# A helical minibinder against UPF0342 protein DCE07_07200

Target, UPF0342 protein DCE07_07200 from Bacillota (possibly a single domain): MSLPGASGIWLIYRFWEEGCRVNAYDCAYELARALKESEEYKKLLEARARVDADPKNKQMFLDFRKCQWEIQKAKALGKDVDENQLRRFEQLAELVNLNPAVKELISAEFRFSRLMADIQKILVNTLSEWSQMAGEVLGGDEFKE

Starting binder, 63 residues: MISKKLKKKMEKLRILKELKKKYKKQIKKKKENGDDDDEELEMELAYATTQILVLMAEIANEQ

Backbone model:
């Protein structure tokens, strides 16, 4: 480095350049690879394969998730949940609890969903200046009602 | 121009976003009352969050 008075500025600029060369897309692909190799994802695929191997277990899983979705949809729309649907959901939940393959798939899905939600929280919390600005534009009422 | 399949996905996305809002509100109210360990409710929020992410990716890929 030929300029003594400029050496510190050049070193600072060089560190800036090297830090800025790591781009978000490359990191996103590395994250996707890490997720694919995670125990949560491996167990999810294993549990899904076991359920899919038996048409009765697959149908039980689908019936449970469909019934769950109809109840969740009613709650989201502010509607009363049909008592017959609640009774059916309770019956399906009992059958799932007695079925090791389907029960494990439900559990594996929640564990993987927790991992994905935690990653989203990390991203949102790290970028708090941006998310705070978005809240101010929307009047801060995203969490109301 | 929007296909029937895409419209169904967009409606499900809207419903999931409303569901997520309700879960966050319920969690906030429980924390205000000192009840901050409702693990089932946190897991339902996590599941809804993941479903939203997958559905947004599917919609983007179909456009």
């Amino acid at each position: 480095m030929s300029l003594p008075g400029a050496s510190g500025i050049w070193l600072i600029y060089r560190f800036w350049e090297e830090g800025c060369r790591v781009n978000a897309y490359d990191c996103a692909y590395e994250l996707a690879r890490a997720l694919k190799e995670s125990e949560e994802y491996k167990k999810l695929l294993e549990a899904r394969a076991r359920v899919d191997a038996d048409p009765k277990n697959k149908q039980m899983f689908l019936d449970f998730r469909k019934c769950q979705w109809e109840i969740q949809k009613a709650k989201a729309l502010g509607k009363d949940v049909d008592e017959n649907q609640l009774r059916r959901f309770e019956q399906l939940a009992e059958l799932v609890n007695l079925n090791p393959a389907v029960k494990e798939l439900i559990s594996a899905e929640f564990r993987f969903s927790r991992l994905m939600a935690d990653i989203q929280k990390i991203l949102v919390n790290t970028l708090s200046e941006w998310s705070q600005m978005a809240g101010e534009v929307l009047g801060g009422d995203e969490f109301k009602e | 121009m929007i296909s029937k399949k895409l419209k169904k996905k967009m409606e499900k996305l809207r419903i999931l976003k409303e569901l997520k809002k309700k879960y966050k509100k319920q969690i906030k109210k429980k924390k205000e009352n000192g009840d901050d360990d409702d693990e089932e409710l946190e897991m339902e929020l996590a599941y809804a969050t993941t479903q939203i992410l997958v559905l947004m990716a599917e919609i983007a890929n179909e456009q």

The binder met a helical surface of the target with two helices of its own. On binder helix 1, Lys12, Ile15 and Leu16 lay against target Trp69, while Leu19 and Lys22 covered the stretch from target Gln72 to Ala76. On helix 2, Glu44 and Tyr47 hydrogen-bonded to target Gln72 and Arg65, respectively, and Met43, Ala46, Thr50 and Leu53 ran along target Phe110, Ser113, Arg114 and Met116.

All structures and effects on binding were computed from modelled interfaces, and none was measured. Each step mutated the working design, meaning the best binder so far, and was compared with it.

## Around target Gln72 and Ser113

Step 1 introduced Leu19Val + Lys25Phe + Glu42Lys + Glu44Leu, and predicted affinity was about the same. The shorter Val19 still met target Gln72 but no longer reached Ala76. Leu44 could not keep the glutamate's hydrogen bond to Gln72, Phe25 lost the lysine's contact with target Glu145, and Lys42 only grazed target Phe110. The contacts did not explain why these losses were tolerated. The starting binder remained the working design.

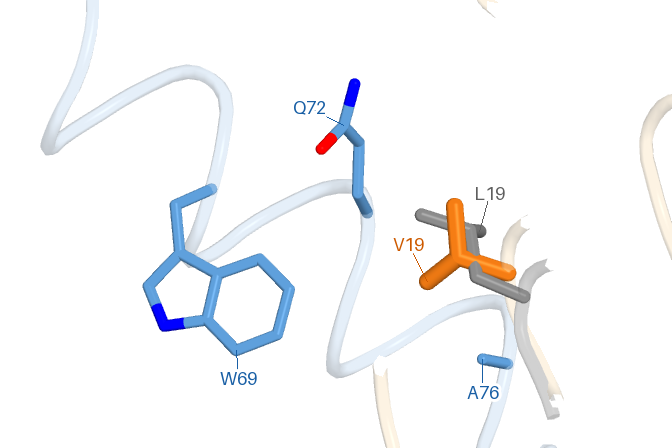
Leu19Val near target Trp69, Gln72 and Ala76, with the old side chain in gray, the new one in orange and target residues in blue. In every panel, a dashed line is a polar contact in that particular model; some don't hold up in repeat predictions, and the text doesn't count them.

With Lys22Ala + Met43Phe + Glu44Arg + Tyr47Phe in step 2, predicted affinity fell sharply. The variant could not be placed reliably on the target, so its contacts were unknown. It had removed the hydroxyl through which binder Tyr47 bonded to target Arg65, reversed the charge facing Gln72, cut back the side chain beside Lys75 and put a rigid ring next to Phe110. No single mutation could be blamed.

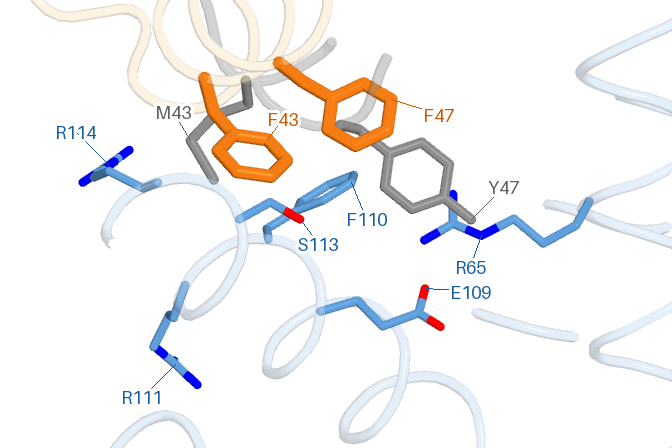
Met43Phe and Tyr47Phe beside target Arg65, Glu109, Phe110 and Arg114.

Step 3, Ile15Pro + Leu19His + Glu44Asn + Thr49Val, gave a large fall in predicted affinity, again without a dependable binding geometry. Binder Ile15 had rested on target Trp69 and Lys73, and Leu19 on Gln72 and Ala76. Proline lacks the backbone NH that a helix needs, so distortion of helix 1 was a plausible cause, though the other mutations may have contributed.

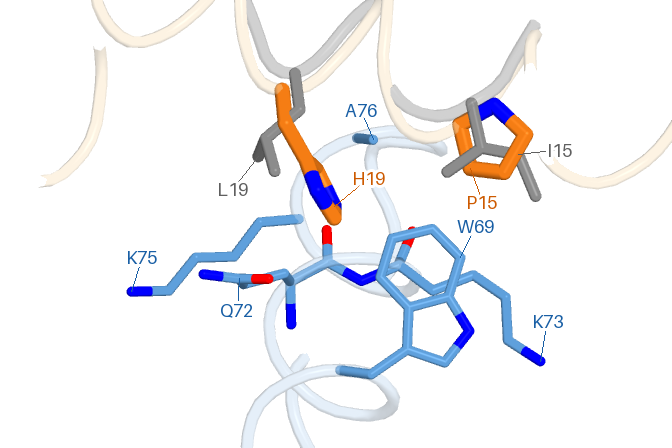
Leu19His and Ile15Pro, overlaid on the earlier design's pose, near target Trp69, Gln72, Lys73 and Ala76.

Predicted affinity fell steeply in step 4 with Lys22Ala + Glu44Leu + Ala46His + Thr50His, and the model settled on no clear arrangement. Binder Ala46 had sat against target Ser113 and Arg114, while Thr50 had hydrogen-bonded to the Ser113 backbone. Imidazole rings may have been too bulky for this close approach. Glu44Leu was a weaker suspect, having been tolerated within step 1.

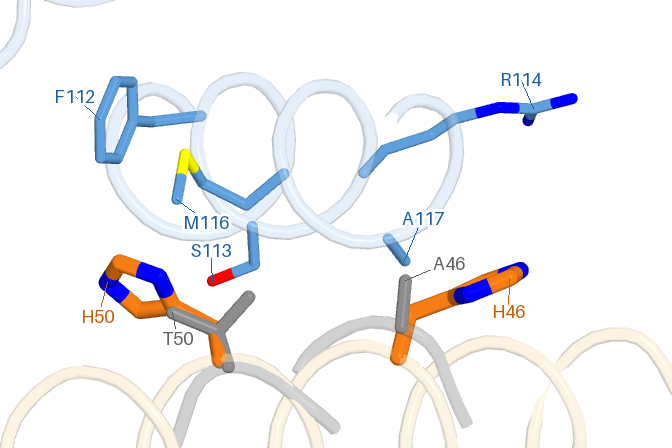
Thr50His and Ala46His facing target Ser113, Arg114, Met116 and Ala117.

## Toward target Gln120

The single mutation Lys20His in step 5 left predicted affinity essentially unchanged. Binder Lys20 had only brushed target Gln120, and the histidine made no lasting contact, as would suit a peripheral position. Nearby, binder Lys22 traded its packing on target Lys75 for a hydrogen bond to that residue's backbone. The mutation was not kept.

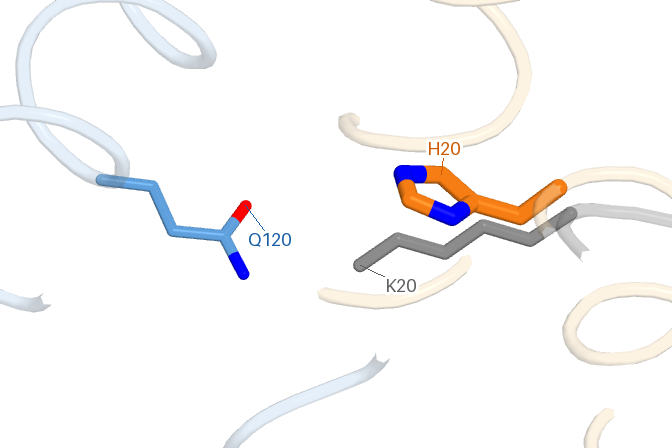
Lys20His and target Gln120.

Step 6 combined Leu16Val + Lys22Tyr + Met43Glu + Thr49Tyr, with no appreciable change in predicted affinity. Where binder Thr49 had scarcely reached target Gln120, the tyrosine lay across Ala117, Gln120 and Lys121. Val16 and Glu43 kept the contacts with target Trp69 and Phe110, while Tyr22 held Lys75 but not Ala76. The binder also shifted, and Tyr47 lost its hydrogen bond to target Arg65. Gains and losses may have cancelled, and the working design stayed as it was.

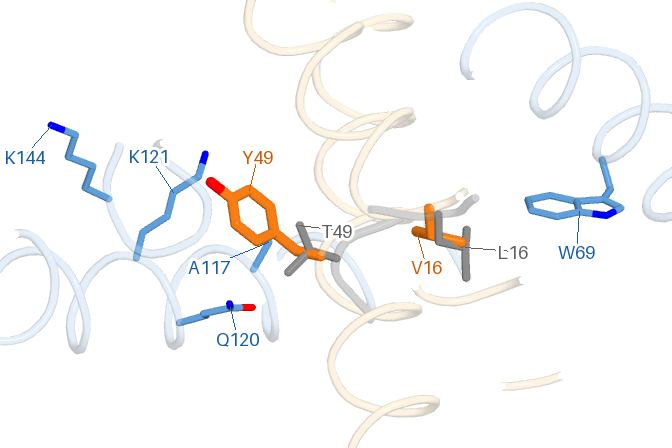
Thr49Tyr and Leu16Val with target Trp69, Ala117, Gln120 and Lys121.

A large fall in predicted affinity followed Lys25Asn + Tyr47Asp + Thr50Ile + Leu53Glu in step 7, for which no trustworthy complex emerged. Carboxylates replaced the binder ring lying on target Arg65 and the leucine lying on Met116, and Ile50 had no hydroxyl to offer the Ser113 backbone. Losing nonpolar packing and hydrogen bonding together along helix 2 could account for the result.

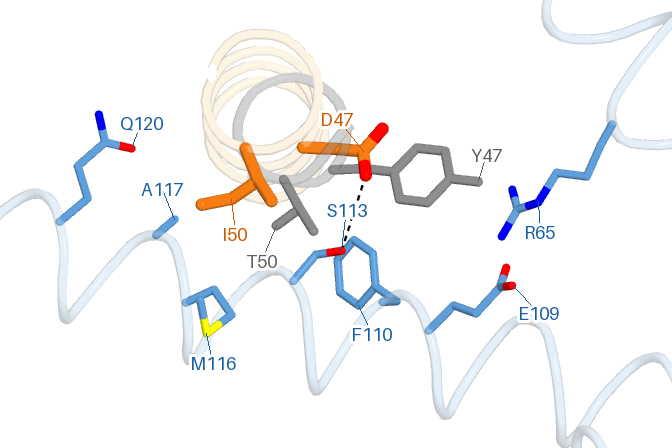
Thr50Ile and Tyr47Asp near target Arg65, Phe110, Ser113 and Met116.

## Target Arg114 and the flanking alanines

Step 8 tested Met43Asp alone, and predicted affinity rose sharply. The aspartate preserved the methionine's contact with target Phe110 and added a salt bridge to Arg114. Binder Glu39 also engaged Arg114, through a salt bridge and a backbone hydrogen bond, and Glu44 gained a hydrogen bond to target Gln68.

An acidic cluster around the positively charged arginine was the likely source of the gain. Charge alone seemed insufficient, because Glu43 had formed no such bridge in step 6. Either the shorter aspartate placed its carboxylate better, or the accompanying mutations had obscured the effect. The Asp43 variant became the working design.

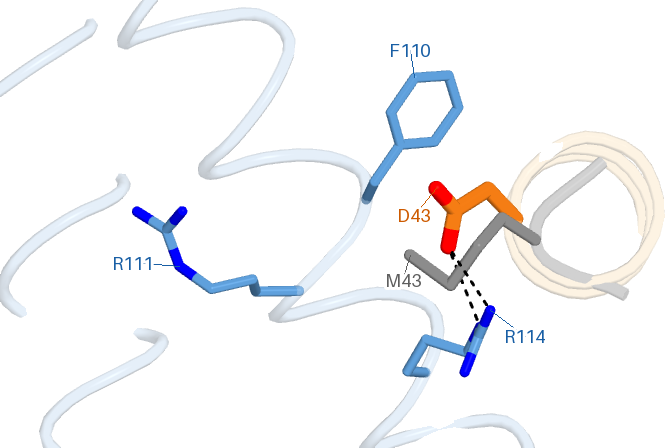
Met43Asp beside target Phe110, Arg111 and Arg114.

In step 9, Glu18Ile + Lys22Gln + Glu40Asn + Thr49Ile raised predicted affinity. Binder Ile18 settled onto target Ala76, which the glutamate had hardly touched, and Ile49 covered target Ala117. Gln22 contacted target Lys75 and Ala76 more lightly than the lysine had, and position 40 stayed clear of the target. Branched hydrocarbon side chains suit the small nonpolar surfaces of alanines, but their contribution was not isolated. All four mutations were carried forward.

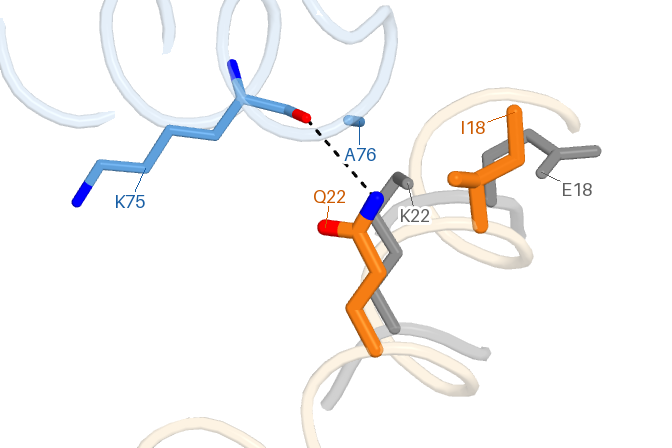
Lys22Gln and Glu18Ile near target Lys75 and Ala76.

Predicted affinity held level with Glu42Val in step 10. The valine packed against target Arg114, which the glutamate had only skimmed. With binder Glu39 and Asp43 already pairing with that arginine, position 42 apparently mattered little, and the glutamate was retained.

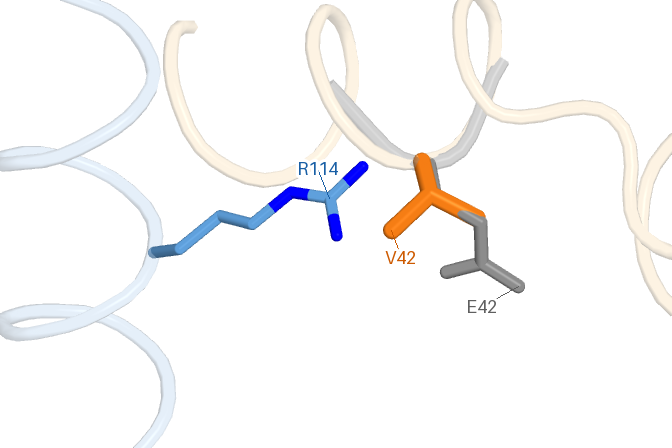
Glu42Val next to target Arg114.

## Target Met116, Arg65 and Ala76

Val54Phe, in step 11, produced a rise in predicted affinity. Binder Val54 had made no persistent contact, whereas the phenylalanine reached target Phe112 and Met116. Binder Thr50 now packed against Met116 as well. The larger ring probably covered an aromatic and sulfur-containing nonpolar patch that valine was too short to reach. Phe54 entered the working design.

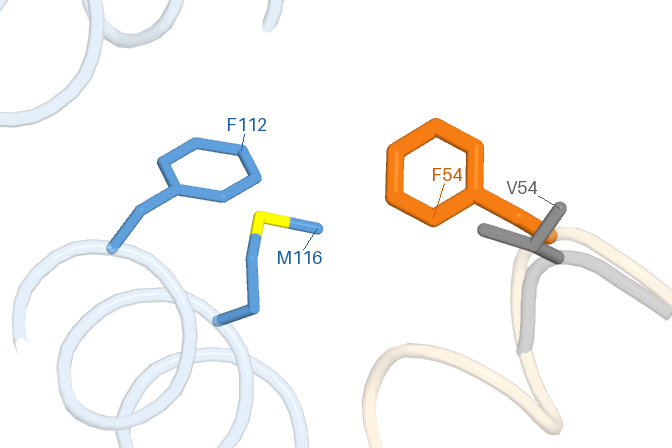
Val54Phe with target Phe112 and Met116.

Step 12 examined Tyr47Phe by itself and found little change in predicted affinity. The hydrogen bond to target Arg65 disappeared, but the ring stayed against Arg65, Glu109 and Phe110 and also met Ser113. Ring packing therefore seemed more important than the hydroxyl, and this mutation was unlikely to have caused the fall in step 2 on its own. Tyr47 was kept.

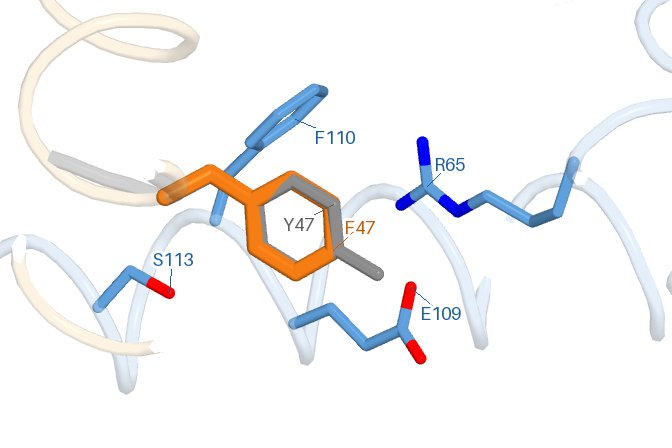
Tyr47Phe among target Arg65, Glu109, Phe110 and Ser113.

Ile18Leu in step 13 made no real difference to predicted affinity. The leucine touched target Ala76 and Leu77 lightly, in place of the isoleucine's firmer contact with Ala76, while binder Gln22 gained a hydrogen bond to the Ala76 backbone. Either isomer appeared acceptable here, and Ile18 stayed.

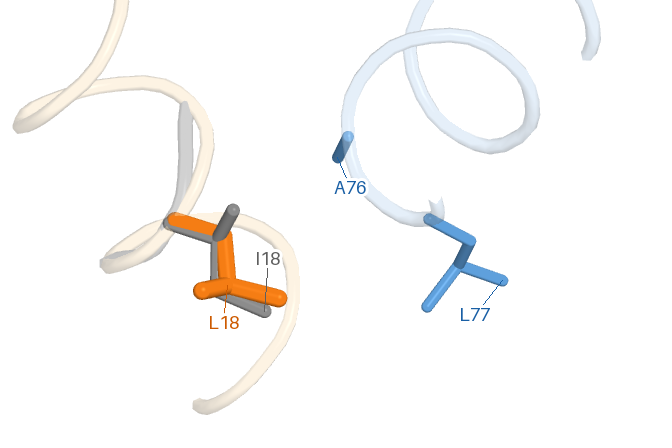
Ile18Leu beside target Ala76 and Leu77.

In step 14, Leu16Arg + Ile18Val + Tyr47Phe + Phe54Val lowered predicted affinity. Binder Arg16 kept the contact with target Trp69 and added a hydrogen bond to Gln72, Val18 still met Ala76, and Phe47 packed without bonding to Arg65. Val54, however, gave up target Phe112 and Met116, and binder Thr50 lost both its Met116 contact and its bond to the Ser113 backbone. Given steps 11 and 12, removal of Phe54 was the likeliest cause. The set was discarded.

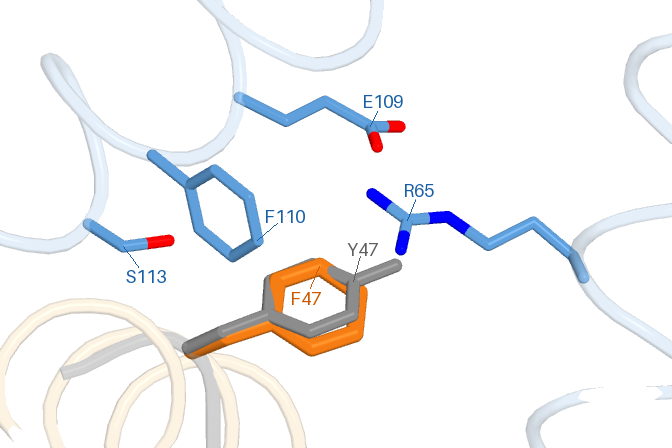
Tyr47Phe near target Arg65, Glu109, Phe110 and Ser113.

## Along target Trp69 and Gln72

Predicted affinity fell with Leu19Tyr in step 15. The tyrosine hydrogen-bonded to target Gln72 but lost the leucine's contact with Ala76, and binder Tyr23 and Glu44 both lost their own hydrogen bonds to Gln72. The bulky phenol seemed to displace established partners of the glutamine, making its new bond a poor exchange. Leu19 was retained.

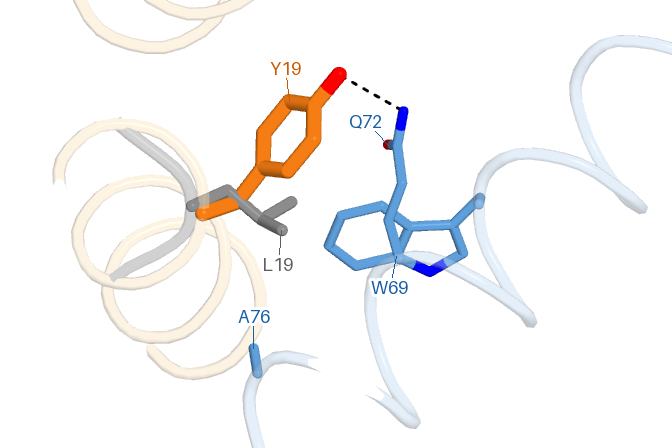
Leu19Tyr near target Trp69, Gln72 and Ala76.

Step 16 made the single mutation Lys12Leu, and predicted affinity fell steeply. Binder Lys12 had lain against target Trp69, but the variant yielded no reliable binding mode. A lysine can stretch its methylene chain along an indole ring while leaving its charge exposed, which the shorter, branched leucine cannot reproduce. That remained conjecture, as the earlier contact did not explain so large an effect.

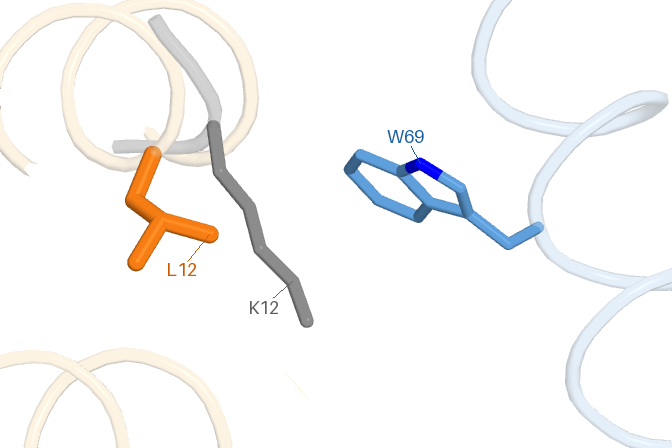
Lys12Leu, overlaid on the earlier design's pose, with target Trp69.

For Ile18Glu + Leu19Tyr + Glu39Arg + Glu44Thr in step 17, the fall in predicted affinity was large. Binder Arg39 barely reached target Arg114, having lost the glutamate's salt bridge and backbone hydrogen bond and brought like charges together. Thr44 formed no hydrogen bond to target Gln68 or Gln72, and binder Tyr23 again lost Gln72. Glu18 still met target Ala76, but Tyr19 did not. Disruption around both Arg114 and Gln72 probably added to the cost of Leu19Tyr seen in step 15.

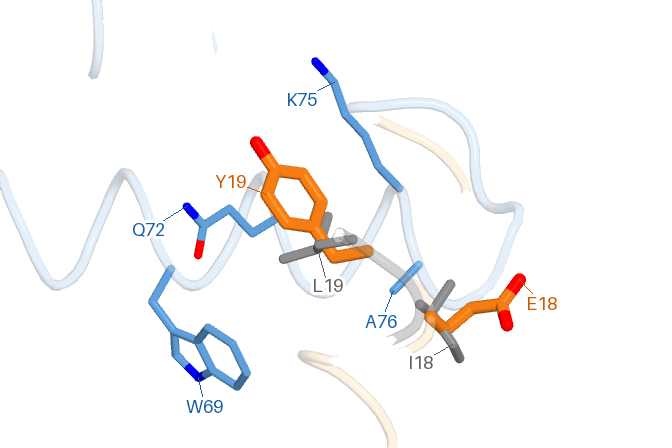
Leu19Tyr and Ile18Glu near target Trp69, Gln72, Lys75 and Ala76.

## What the target favored in a binder

The best design was the one reached in step 11, carrying Glu18Ile + Lys22Gln + Glu40Asn + Met43Asp + Thr49Ile + Val54Phe. Its predicted affinity was far above that of the starting binder, and its interface was modelled with confidence.

Final binder: MISKKLKKKMEKLRILKILKKQYKKQIKKKKENGDDDDENLEDELAYAITQILFLMAEIANEQ

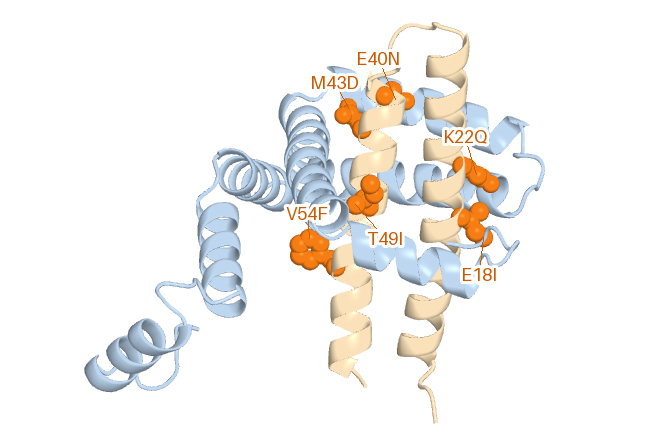
The final complex, with the target in pale blue, the binder in pale orange and side chains that differ from the start as orange spheres.

The predictions most clearly favored two features of binder helix 2: aspartate at 43, joining Glu39 against target Arg114, and phenylalanine at 54, covering target Phe112 and Met116. Between them, they favored an aromatic ring at 47, with or without a hydroxyl. Support for the small Ala46 and Thr50 against target Ser113, and for Ile49 over Ala117, came only from combined mutations.

On helix 1, the models favored Lys12 alongside Ile15 and Leu16 at target Trp69, isoleucine or leucine at 18 near Ala76, and leucine at 19, leaving room for binder Tyr23 and Glu44 to bond to target Gln72. Binder positions 20 and 42 tolerated the single mutations tried.

The predictions argued directly against leucine at binder position 12 and tyrosine at 19. Less certainly, they disfavored proline within helix 1, bulky residues at 46 and 50, carboxylates at 47 and 53, and a positive charge at 39 facing target Arg114.